The target was a discoidin domain-containing protein from an unclassified Croceitalea, possibly a single domain of the full protein.

Target sequence: ASQSSTYGFGYASYAIDDNTNGTSPWSADLQHTQDNDYQPWWQIDLGNLSTIEEIIIYNRTDKLQQRLNNFYVFVSATPFDENQSLQDLIDDNNVVNQFFSGNAGLQETISMNIVGRYIRLQLDGNGPLHIAEFQVIGCGSTSSAFLYNIDSQISRLNSFDFIVFPVPSKQVFNLILPESFERKGVLFVTDINGKVVLKKNIESVYRENLQFELKNISNGVYNVILKQKEFSWRKQIILRK

Starting minibinder sequence: QRYRINQAQLEGLLSDDVARIERMEVIRAFIDARGILAAKVTVYYITADGKKRSVSGPVRIEPID

In silico complex, binder last:
């Protein structure tokens, strides 16, 4: 691990020592940057490309928890340049970023399905940055990319079709209705043999995320089927608890 | 020219804590390392506990019609 600066004994390695007790930089339990550090960051190299499924950030537990606010989590397959600005990272085509507005709680859990190796936590504002622990959960995977920029009129792609996520899902999945959906329809979830394991009447509008829980069913592949009159939309999901 | 976003890649950017998607913005187009047309997109959303978040990343796109 590395970070933009270090205050006292608040070394970057303390964020990954599996100790979630974050009381002060003087007690060897807390990662900590300098107070005058603008847009301070902390980062880790996972060692290999991995499919990142979950990130857990444990905040300082004694005081000043509000200093973890308005921050980005960046995920990249390639190293971060130590001279990159926050805006450079936001603008990088191949870097995934997730922004958190407002103050973090004592723990923030982030689900994703992103291939990466390098992860950076960075404030959008004044430091210091301090966390008790940073945990990454995932499995091995590989991917690479070259970049070549083309100007195009891409802004006209702002429509959603039937979207189901995450894939794989642990127990809960989310559904975005297609724009053509006219308020009322029926949702089915079936196993690979066509046996219905969930049936729900849907009365909603597009853009609303509808959330469903699949309790007491086994891991495996399932079909999510949305029907409305003569129209049908279908997606496969993977349940892996 | 109109384009379609690869839905599986868009779904890969979204997490279980999404309660409502507010909007999606397409930032720019580019050619990825495999020579495939892609776009950097940002999705703004609200979590189940009411927090505002956004996620940005590349998704493949293809022309339609």

Every structure and binding outcome described here was computed, and none was measured.

## Variant 1: Q7F, I21E, R28Q

Binder residue Q7 lay in the helix, and I21 and R28 in strand 2. None had a definable contact, because the starting design had no reliable position on the target. With these mutations, predicted affinity fell. The variant also lacked a reliable position, so contacts could not explain the drop, and the starting design remained the parent.

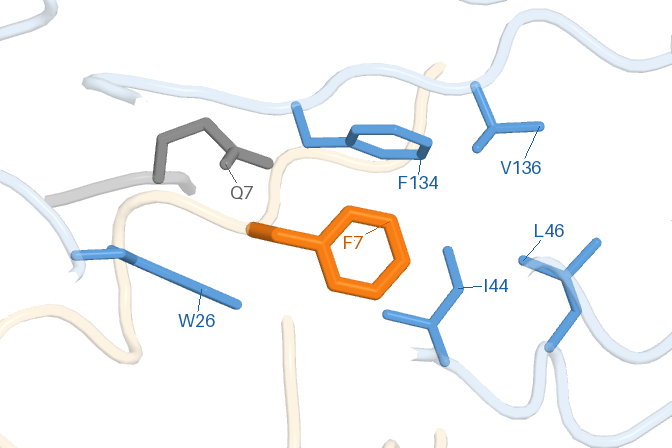
Q7F near target W26, I44, L46, F134 and V136, with the old binder overlaid on the new pose; in the close-ups, old side chains are gray, new ones orange and target residues blue. Here and below, any dashes link polar atoms that lie close in one sampled model; a bond that most other predictions lack is treated as absent in the text.

## Variant 2: V26A

This mutation shortened a strand 2 side chain with no known partner. The variant was less likely to bind, by the model, and was discarded. Valine generally suits a strand better than alanine, but with neither design convincingly docked, that explanation remained a guess.

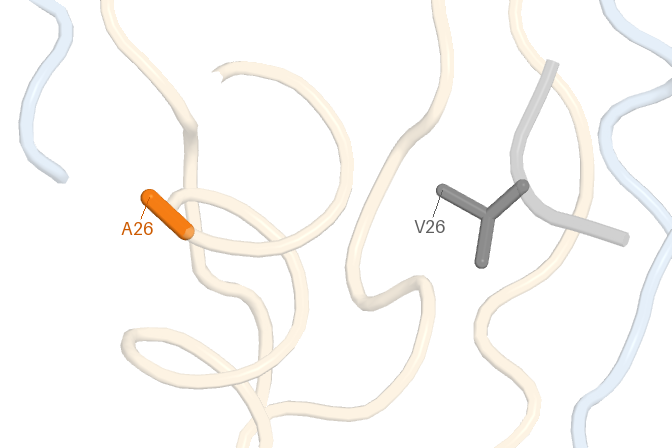
V26A, with the old binder overlaid on the new pose and no target residue close enough to draw.

## Variant 3: V26T, K51P, R53W

V26 was changed along with two basic residues of strand 4, all without established contacts. Computed binding went down, and the parent stayed. No dependable complex emerged. Proline lacks the backbone NH used in strand pairing, although its effect could not be separated from the others.

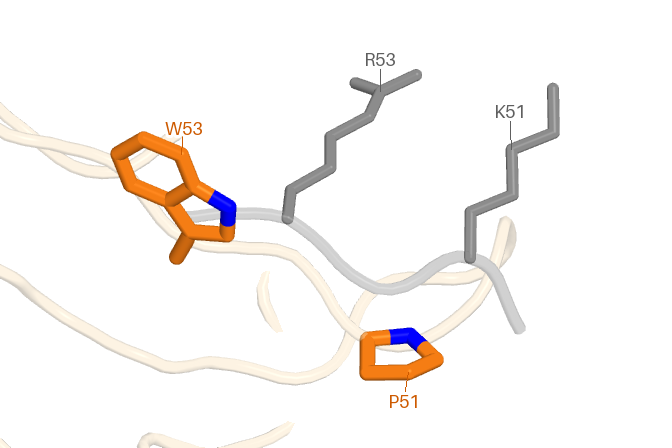
R53W and K51P, with the old binder overlaid on the new pose and no target residue within drawing range.

## Variant 4: E11Q, G12L, A19H, R28K

Two mutations fell in the helix and two in strand 2, at positions whose partners were unknown. The variant was predicted to bind more weakly and was dropped. Its placement was still uncertain, leaving no contacts to account for the result.

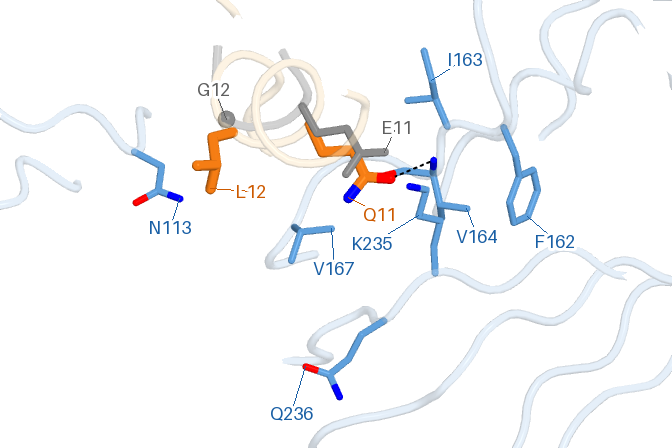
E11Q and G12L with target N113, F162, I163, V164, V167, K235 and Q236.

## Variant 5: L10G, I21V, R28E

These mutations removed a helix side chain and, in strand 2, trimmed one residue and reversed the charge of another. None had an assignable contact. Predicted affinity was lower, so the parent was retained. Docking remained unresolved; glycine may have loosened the helix, but it was not tested alone.

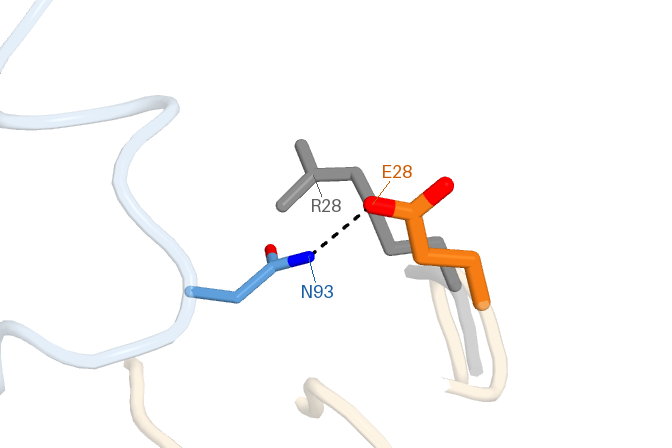
R28E near target N93, with the old binder overlaid on the new pose.

## Variant 6: G12A

A methyl group was added at helix residue G12, which had no defined partner. Predicted affinity rose sharply, and this variant became the parent.

The binder now had a credible pose, with A12 lightly touching target N113 and I114 and binder L13 packing against target V96 and I114. The backbones of binder S54 and S56 hydrogen-bonded to those of target F99 and N97, as paired strands do. Binder R28 and R53 formed salt bridges with target D91 and E108, respectively.

The light contact at A12 seemed too small to explain so much. Alanine favors a helix far more than glycine does, so it may have steadied this part of the binder while adding little bulk. Leucine had brought no such gain in variant 4, though other mutations accompanied it.

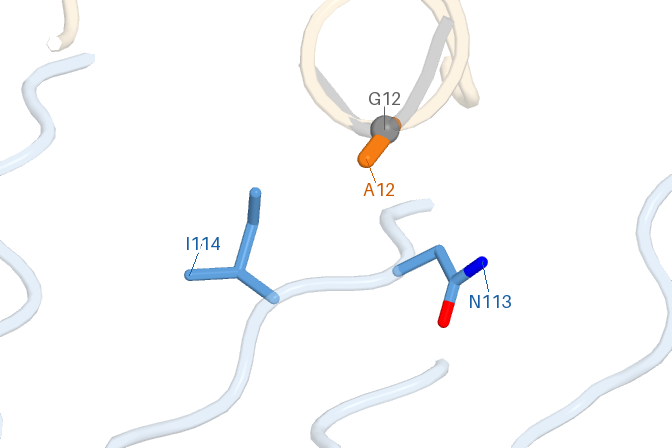
G12A beside target N113 and I114, with the old binder overlaid on the new pose.

## Variant 7: S54Q, V55I, I61N

All three mutations lay in strand 4. S54 had paired with the backbone of target F99, V55 had packed against target Q98, and I61 had no lasting contact. The variant was far less likely to bind, by the model, and was rejected. The defined pose disappeared. Larger side chains at 54 and 55 may have crowded the paired strands, though no single mutation could be blamed.

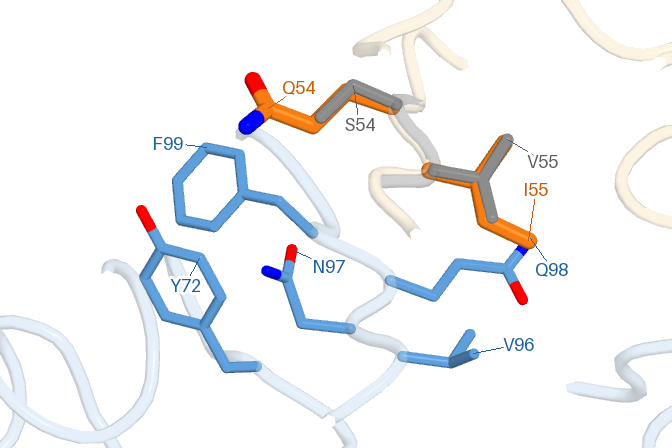
S54Q and V55I, overlaid on the parent's pose, with target Y72, V96, N97, Q98 and F99.

## Variant 8: R23P, M24F, R28T, S54R

In strand 2, R23 had no steady partner and M24 grazed target N158. R28 had a salt bridge to target D91 and hydrogen bonds to its backbone and to target N93, while S54 paired with target F99. Computed binding went down steeply, leaving the parent in place. The binder no longer docked reliably. Threonine probably could not match the reach of R28, but a proline within a strand and a bulky residue at 54 were also plausible causes.

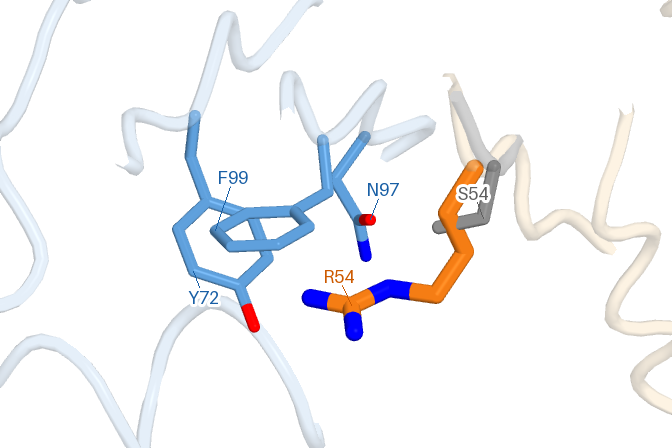
S54R, overlaid on the parent's pose, with target Y72, N97 and F99.

## Variant 9: R2L, L13Y, V26D

Loop residue R2 had brushed target E179, and V26 had brushed target L157. L13 had packed more substantially, against target V96 and I114. Predicted affinity was much lower, and the mutations were not kept. No clear binding position survived. Tyrosine may have been too large and polar for that aliphatic patch, or aspartate may have destabilized strand 2.

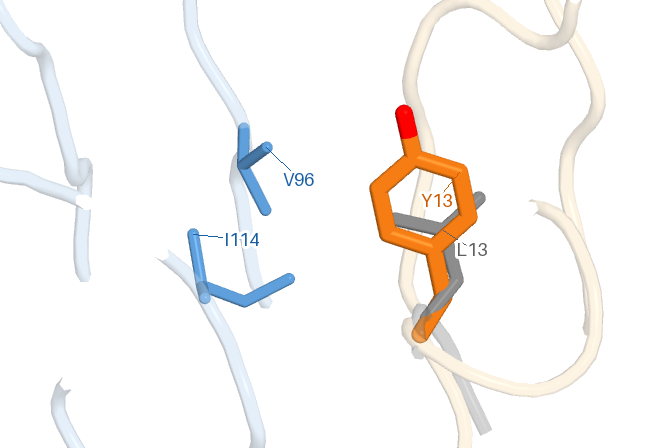
L13Y, overlaid on the parent's pose, with target V96 and I114.

## Variant 10: S15A, R53G, V55K, I61E

Loop residue S15 had just reached target S111, V55 had rested on target Q98, and I61 had no steady contact. R53 had packed on target F100, formed a salt bridge with E108 and hydrogen-bonded to the T109 backbone. The variant was predicted to bind far more weakly and was set aside. Its placement became uncertain. R53G was a likely contributor, since glycine supplies neither arginine's packing surface nor its charge, but it was not isolated.

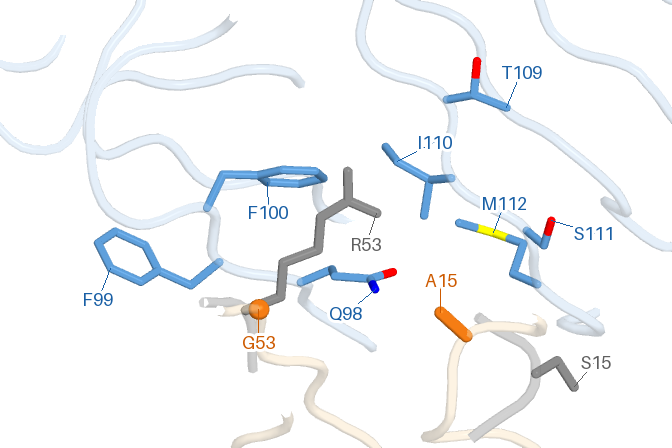
R53G and S15A, overlaid on the parent's pose, with target Q98, F99, F100 and T109 through M112.

## Variant 11: S54N

This time S54, the backbone partner of target F99, was changed alone. Predicted affinity fell sharply, and the parent stayed. The pose was lost, as it had been in the variants carrying glutamine or arginine here.

A backbone hydrogen bond can in principle survive such a substitution, so the side chain evidently mattered too. All three replacements were larger than serine, suggesting limited room where the strands met. Asparagine's low preference for strands may have added to the cost.

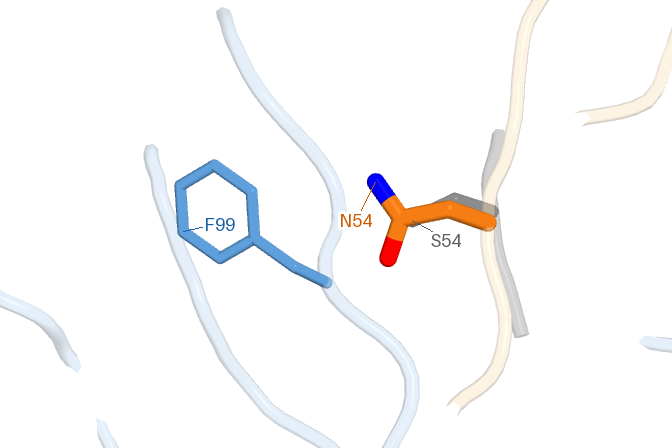
S54N with target F99.

## Variant 12: R2E, E11S, A29G, S56D

R2 had grazed target E179, while E11 in the helix and A29 in strand 2 had no persistent partners. S56 had paired with the backbone of target N97. By the model, this variant was much less likely to bind, and it was discarded. It had no trustworthy pose. Aspartate is a poor strand former and may have disturbed the pairing at 56, although A29G could also have loosened the fold.

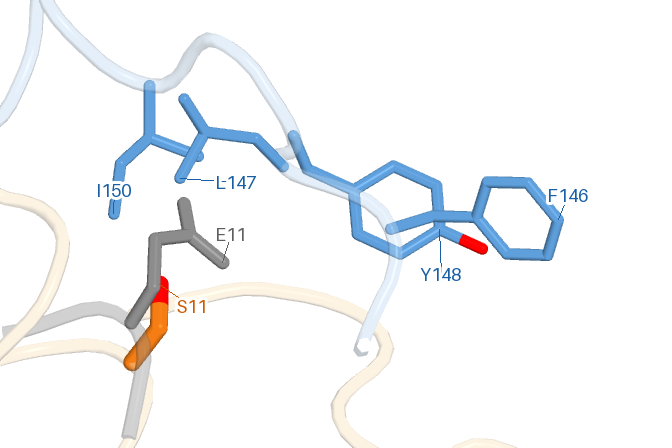
E11S, overlaid on the parent's pose, with target F146, L147, Y148 and I150.

## Variant 13: S15G, R23Q, A29S, Y45F

S15 had lightly touched target S111, and R23 and A29 had no steady contacts. Y45, in strand 3, had hydrogen-bonded to target Q98. Computed binding went up, and all four mutations passed into the new parent.

The pose shifted. F45, lacking the hydroxyl, packed against target Q98, which now hydrogen-bonded to binder R53. G15 grazed target S111 and M112, and binder D16 gained a hydrogen bond to S111. Q23 and S29 still had no steady partners. Binder R28 lost its salt bridge to target D91, and binder K40 its hydrogen bond to the target V95 backbone. The new contacts may have outweighed those losses, but no one mutation could be credited.

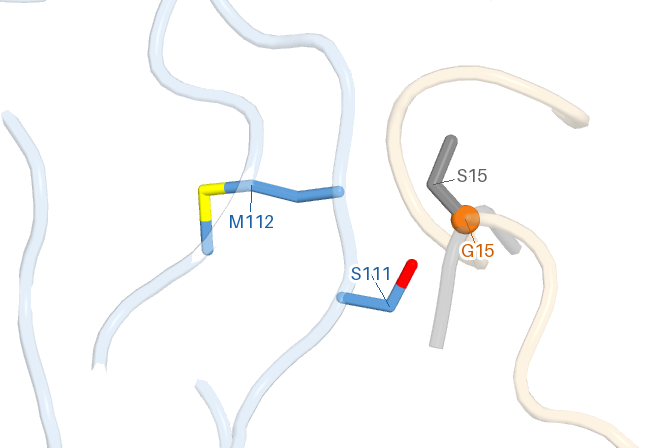
S15G with target S111 and M112, with the old binder overlaid on the new pose.

## Variant 14: Q7E, D17N, R34E

Q7 in the helix and R34 in a loop had no sustained contact, and loop residue D17 had only skimmed target S111. The variant was predicted to bind more tightly and replaced the parent. The pose moved again, with N17 lightly touching target T109 and S111, while E7 and E34 had no steady partners. These small contact changes did not explain the gain.

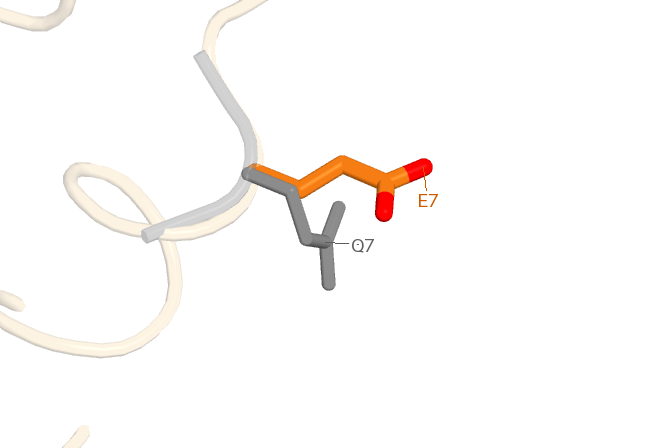
Q7E, with the old binder overlaid on the new pose and no target residue near enough to draw.

## Variant 15: G57V

G57, in strand 4, had made glancing contact with target V95 and V96. With valine there, predicted affinity fell greatly, and the parent was retained.

V57 packed on target V96, but the binder shifted. Binder L13 lost its own packing on V96, and binder A12 lost both its packing and its backbone hydrogen bond with target N113. L13 took over that backbone bond, and binder R28 and V55 gained packing on target D91 and Q98, respectively. Valine probably displaced the helix from its preferred seat, at a cost the new contacts did not repay.

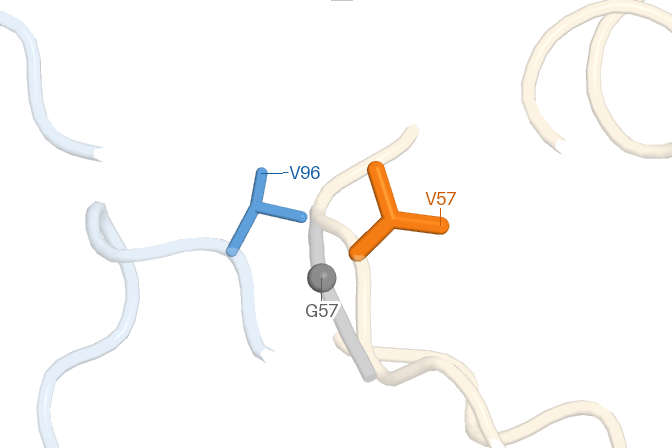
G57V against target V96, with the old binder overlaid on the new pose.

## What the predictions favored

Variant 14 was the best design, with a confidently modelled interface and far higher predicted affinity than the start. It carried Q7E, G12A, S15G, D17N, R23Q, A29S, R34E and Y45F.

Final sequence: QRYRINEAQLEALLGDNVARIEQMEVIRSFIDAEGILAAKVTVYFITADGKKRSVSGPVRIEPID

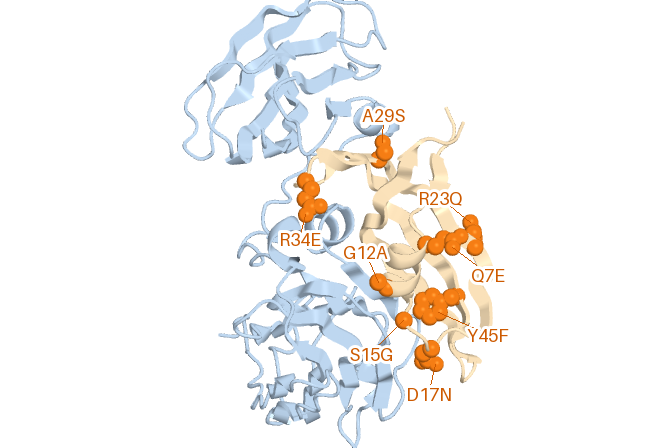
The final complex, with the target pale blue, the binder pale orange and side chains that differ from the start as orange spheres.

The predictions favored a binder that paired with the target's strand at N97 and F99, through serines at binder positions 56 and 54. Nearby, binder F45 laid an aromatic ring on target Q98. The long, basic R53 packed on target Q98 and F100, hydrogen-bonded to Q98 and the T109 backbone, and joined binder K51 in salt bridges to target E108.

At the helix, the favored residues were a small A12, packing and backbone-bonding with target N113, and an aliphatic L13 against target V96 and I114. The polar D16 in the following loop hydrogen-bonded to target S111. Around target I90 to V95, long hydrogen-bond donors served: binder R28 reached the D91 backbone and N93, and binder K40 the backbones of I90, D92 and, once again, V95. Binder F30 and K40 also packed on target N93.

The clearest things to avoid, each shown by a single mutation, were glycine at binder position 12, asparagine at 54 and valine in place of G57. Other large residues at 54, tyrosine at 13, aspartate at 56 and removal of R28 or R53 were also disfavored, though only in combination with other changes.